Fitting a minibinder to a DUF1330 domain

The site on this DUF1330 domain-containing protein from Alphaproteobacteria posed a mixed chemical problem. Aromatic and aliphatic side chains, many on β-strands, lay beside a helix bearing glutamines, arginines and a glutamate. A binder had to cover nonpolar surface without taking water from polar groups and leaving them unpartnered.

The target sequence was: MAIIDYTRAALDAADSTLAEAGPVYMVNLVRYRDQAIYEATFEAASDLPPCSGREAYFQRYARAFQTIARGEDYSVFWVGNVRGVLVGVAGEAWDDIVIVRYASFATLRRILENPAYAEQAAPHRHAALADWKFMVTTQPELPR

The starting design, a helical minibinder of 63 residues, was: MQTLAEYLAENVEARFFFNYYVELLDKKGKGEAFAEAVTKAFEEKGAEAALDSIFDLADELSQ

All structures and effects on binding described here were computed, not measured in a laboratory.

The starting design used two helices. From the binder's helix 2, Val12 lay against target Val76 and Phe77, and Glu13 against Val76. Binder Phe16 and Phe17 shared target Phe58, while binder Tyr20 and Tyr21 met target Gln59. From helix 4, Leu51 and Phe55 rested on the target helix, and Asp52 and Asp59 formed salt bridges with target Arg70 and Arg63, respectively. A script chose the replacements, making each step on the current lead, the best design up to that point.

The first step was V12I/F55V: predicted binding deteriorated sharply against the starting design. Binder Val12 had contacted the target's strand surface, and Phe55 had spanned target Ala62, Arg63 and Gln66, with a backbone hydrogen bond to Arg63. The variant could not be placed reliably. Valine probably covered less of the helix than a phenyl ring, but the extra carbon at position 12 could also have contributed.

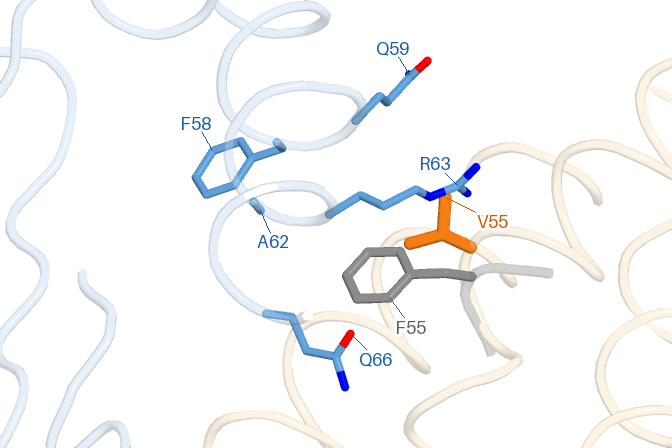
F55V laid onto the earlier design's pose near target Ala62, Arg63 and Gln66, with the old side chain gray, the new one orange and target residues blue. The close-ups each come from a single predicted structure, whose polar contacts are dashed; only those that persist from model to model count as bonds in the text.

The F16Y variant was predicted to form a weaker complex than the current lead. Binder Phe16 had nestled against target Phe58 and Val79, whereas the tyrosine version had no dependable pose. The added hydroxyl may have lacked a partner among those nonpolar side chains.

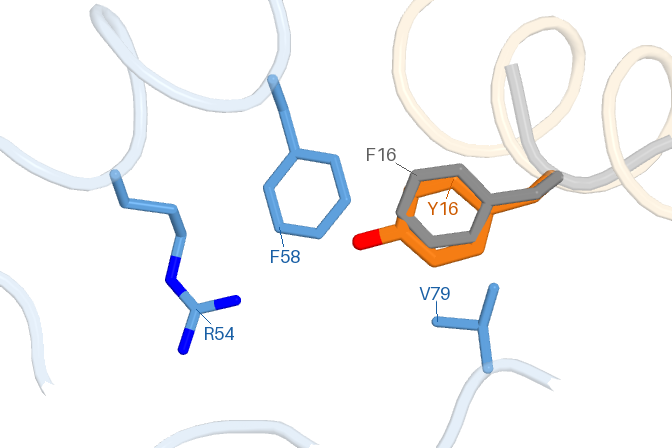
F16Y beside target Arg54, Phe58 and Val79.

Taken alone, F16S was also expected to bind less tightly than the current lead. No convincing arrangement emerged, but a small polar serine would presumably leave uncovered the surface of target Phe58 and Val79 that the ring had shielded.

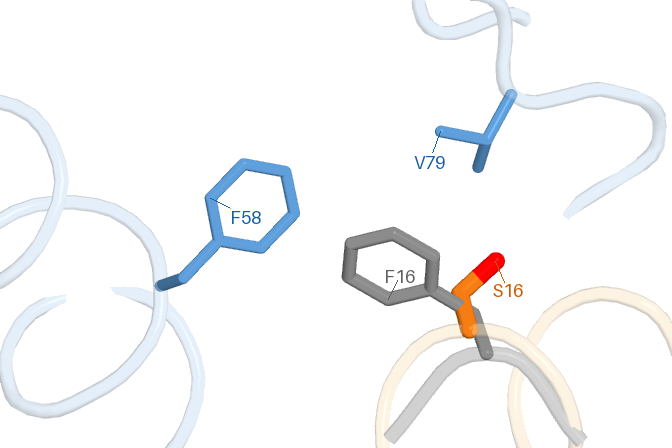
F16S with target Phe58 and Val79.

With F17M, modelled affinity stayed about where it was, and the replacement was not kept. Binder Phe17 had contacted target Phe58 and Ala62. Methionine retained only Phe58, and the backbone hydrogen bond from binder Phe55 to target Arg63 disappeared. A flexible nonpolar chain could apparently stand in for this ring.

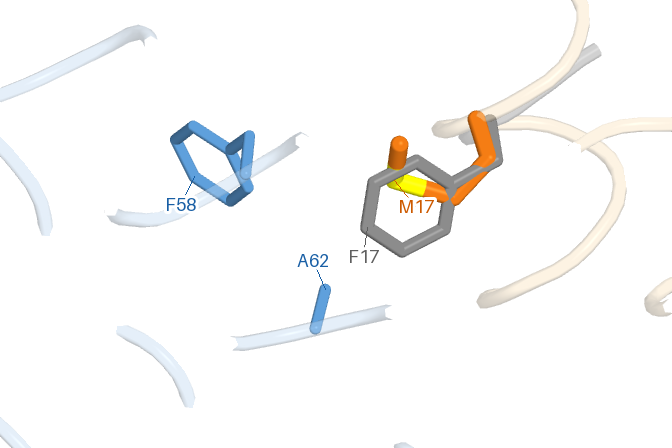
F17M next to target Phe58 and Ala62.

For the F17Y variant, predicted affinity fell relative to the current lead. The model could no longer settle on a bound position, so the tyrosine's contacts were unknown. Since methionine had been tolerated, a reasonable inference was that the space by target Phe58 and Ala62 was ill suited to a rigid ring extended by a hydroxyl.

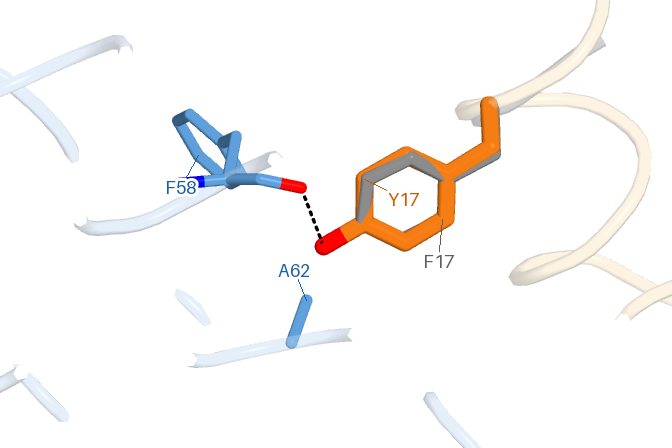
F17Y alongside target Phe58 and Ala62.

Next came F17L/L24W: computed binding improved, and this variant became the current lead. Binder Leu17 only grazed target Phe58 and Gln66, where phenylalanine had packed against Phe58 and Ala62. At binder position 24, leucine had scarcely reached target Gln59, but tryptophan lay against it and hydrogen-bonded to Glu55. An indole offers both a broad face and an NH donor, which suits such a polar stretch of helix. Elsewhere, binder Asp56 gained a salt bridge to target Arg63, and binder Asp52 lost its hydrogen bond to target Gln66. The step did not separate the effects of the two replacements, and both were carried forward.

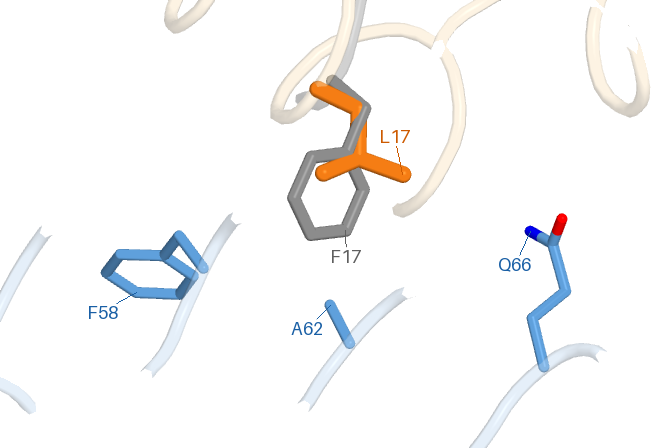
F17L among target Phe58, Ala62 and Gln66.

The complex with the Y21S variant was modelled as less tight than that of the current lead. Binder Tyr21 had leaned on target Gln59, which serine hardly reached, and neighbouring Tyr20 lost its hydrogen bond to the same glutamine. Binder Leu17 gained packing against target Phe58, evidently too little to compensate. The ring at 21 may have helped hold Gln59 in place for Tyr20.

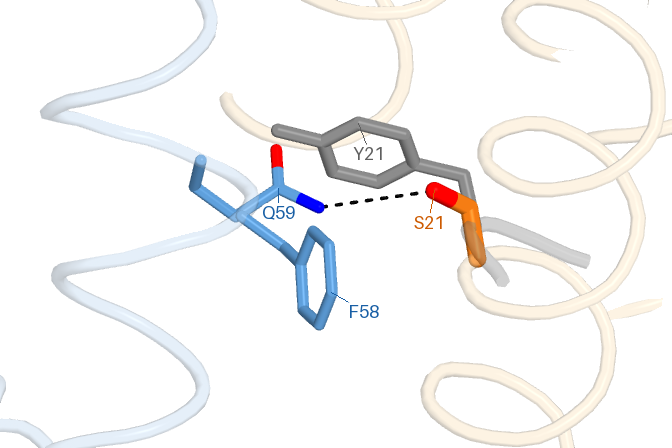
Y21S near target Phe58 and Gln59.

Taken as a pair, K40E/S53R was expected to bind less tightly than the current lead. Neither binder position, in helices 3 and 4 respectively, touched the target consistently before or after, so the contacts did not explain the result.

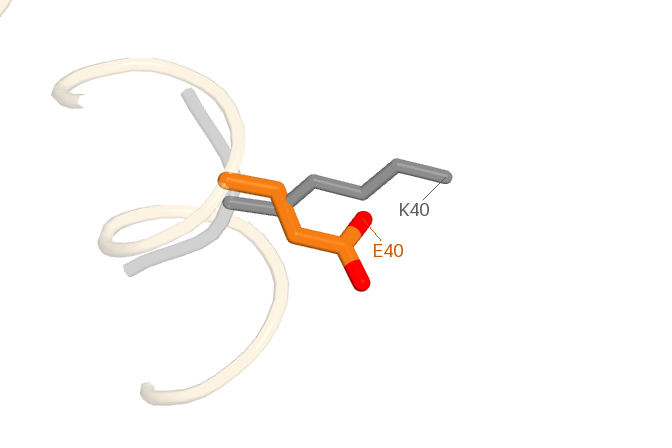
K40E, with no target residue close enough to be drawn.

With V12I/L51F, predicted affinity fell steeply. In the lead, binder Val12 sat against target Val76 and Phe77, while Leu51 only brushed target Gln66. The variant had no trustworthy pose. Both replacements added bulk, so crowding at the interface or within the binder was plausible, though neither could be singled out.

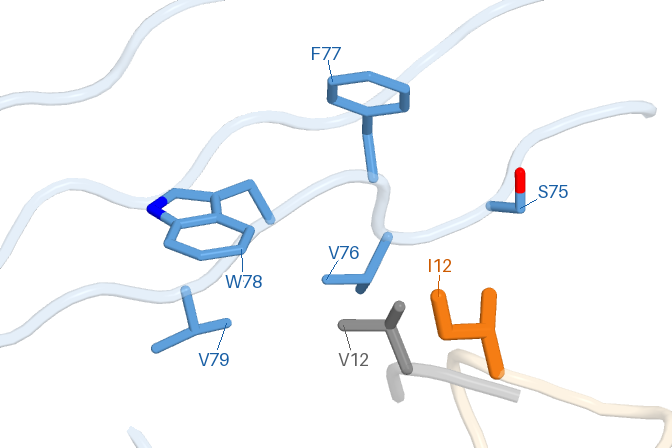
V12I beside the target segment from Ser75 to Val79.

For the F16W variant, computed affinity dropped far below that of the current lead. Binder Phe16 had been seated on target Phe58 and Val79, and with tryptophan the binder could not be positioned with any certainty. The indole was apparently not accommodated in this sequence, for reasons the contacts did not reveal.

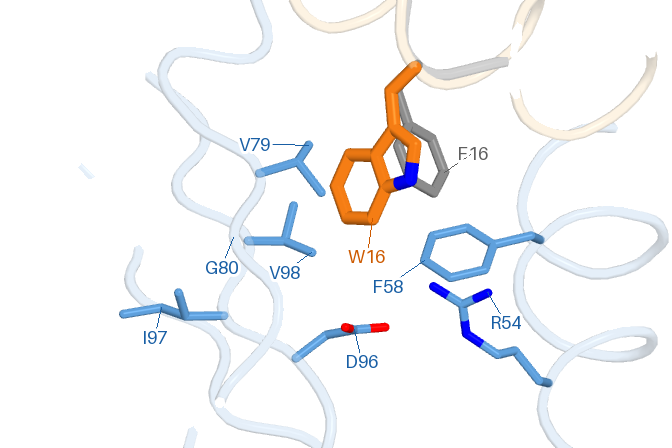
F16W laid onto the earlier design's pose, near target Phe58, Val79 and Val98.

The following step was Y21T/F55L: predicted binding deteriorated badly. It removed the binder ring resting on target Gln59 along with the one covering Ala62 and Arg63, and left no well-defined complex. The shorter, branched side chains probably could not supply the same flat surfaces, but how the loss divided between them was unknown.

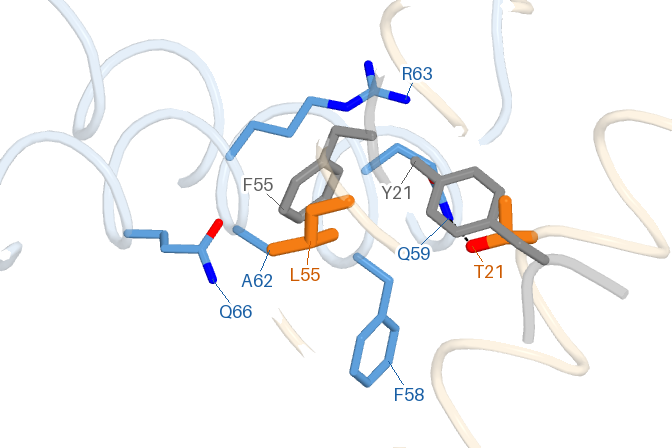
Y21T and F55L along target Phe58, Gln59, Ala62, Arg63 and Gln66.

The V12F/F55V variant was predicted to make a much weaker complex than the current lead. It put a ring where binder Val12 had met target Val76 and Phe77, and took one away from over target Ala62 and Arg63. No reliable placement remained. Every variant altering Val12 or Phe55 had fared very poorly, although neither residue had been changed by itself.

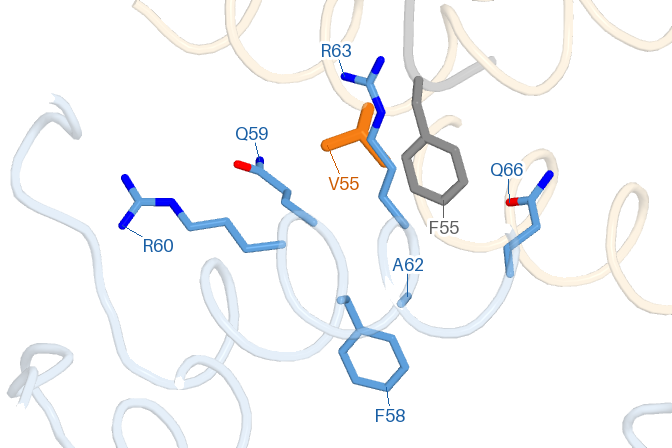
F55V facing target Gln59, Ala62, Arg63 and Gln66.

On its own, E13F was expected to tighten binding, and the variant became the current lead. Binder Glu13 had touched target Val76 and, in the preceding lead, hydrogen-bonded to Gln66. Phenylalanine gave up that bond, kept Val76 and added contacts with target Ala62 and Tyr74. Binder Phe55 also lost its backbone hydrogen bond to target Arg63. Covering this largely nonpolar patch with a ring, instead of a carboxylate that is costly to desolvate, seemed to outweigh the lost bonds.

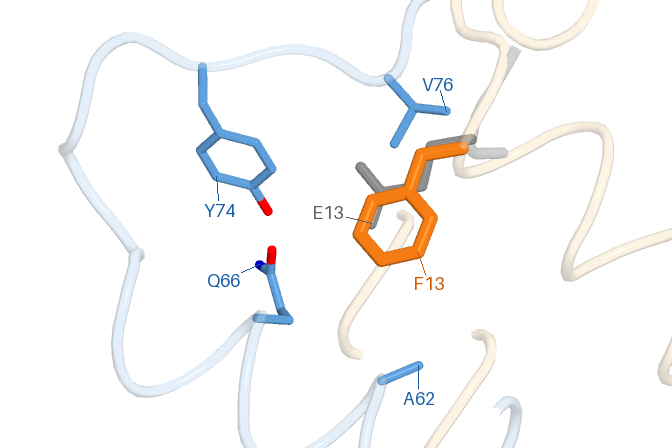
E13F among target Ala62, Gln66, Tyr74 and Val76.

With F16W, now made on the lead containing Phe13, modelled affinity rose, and the replacement was kept. Binder Trp16 preserved the contacts of phenylalanine with target Phe58 and Val79 and extended to Val98. Binder Val12 picked up target Val79, while Phe13 let go of target Ala62. The same replacement had been strongly disfavored earlier, and the two backgrounds differed only at position 13. Perhaps Phe13 seated helix 2 so that the larger indole could reach more of the nonpolar strand surface.

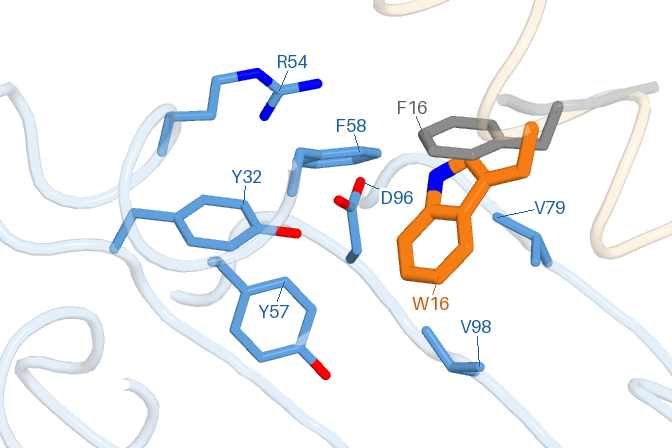
F16W surrounded by target Tyr32, Arg54, Tyr57, Phe58, Val79, Asp96 and Val98.

For the W24N variant, predicted affinity fell far below that of the current lead. Binder Trp24 had hydrogen-bonded to target Glu55 and covered Gln59, and without it no secure pose was found. Asparagine can also donate a hydrogen bond, so the reach and surface of the indole probably mattered as well.

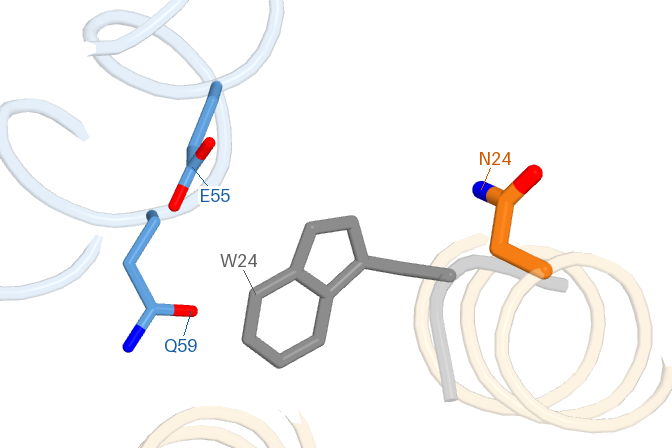
W24N with target Glu55 and Gln59.

Then came F13H/D59W: computed binding deteriorated greatly against the current lead. Binder Phe13 had lain on target Tyr74 and Val76, and binder Asp59 had paired with target Arg63. The variant's placement was uncertain. A more polar ring on the nonpolar patch, the loss of a charge partner for the arginine, or both could have been responsible.

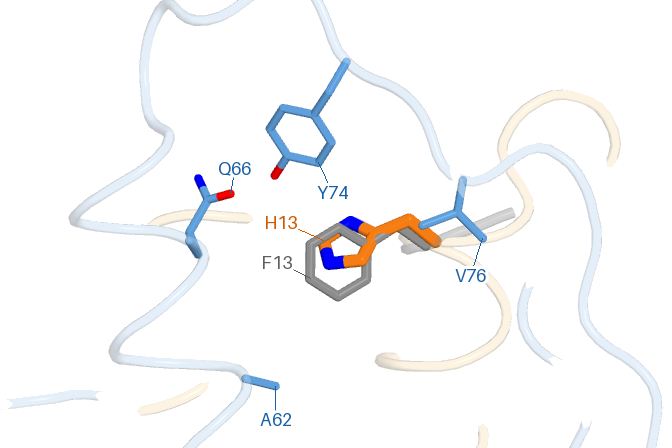
F13H laid onto the earlier design's pose, near target Ala62, Gln66, Tyr74 and Val76.

The best design overall carried E13F/F16W/F17L/L24W. It was predicted to bind far better than the starting design, with a confidently modelled interface.

Its sequence was: MQTLAEYLAENVFARWLFNYYVEWLDKKGKGEAFAEAVTKAFEEKGAEAALDSIFDLADELSQ

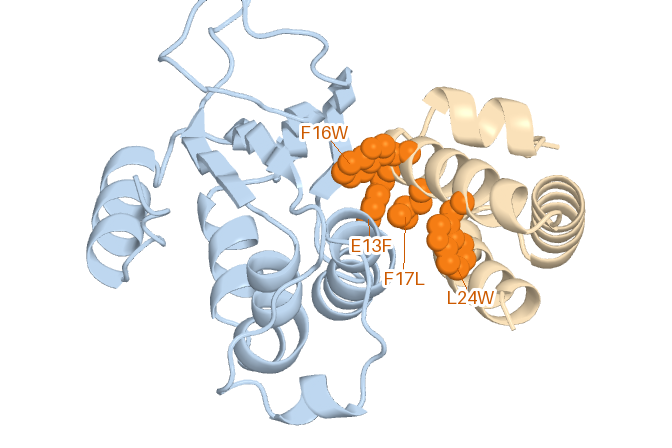
The whole final complex, with the target pale blue, the binder pale orange and the side chains that differ from the start as orange spheres.

For this target, the predictions favored a row of aromatic side chains along the binder's helix 2. At the nonpolar end, Phe13 covered target Tyr74 and Val76, Trp16 met target Phe58, Val79 and Val98, and the compact Val12 lay on target Val76, Trp78 and Val79. Tryptophan at 16 was favored only once Phe13 was present. At the polar end, the preferred rings carried hydrogen-bonding groups: binder Tyr20, Tyr21 and Trp24 gathered around target Gln59, with Tyr20 bonded to it and Trp24 to Glu55. Binder position 17 appeared to need only a nonpolar side chain. On helix 4, the best design retained Leu51 and Phe55 against the target helix, and the acidic Asp52 and Asp59 opposite target Arg70 and Arg63.

The predictions disfavored serine or tyrosine at binder position 16, tyrosine at 17, and small polar residues at 21 or 24. On the weaker evidence of paired replacements, they also argued against enlarging Val12, shrinking Phe55, or giving up Phe13 and Asp59.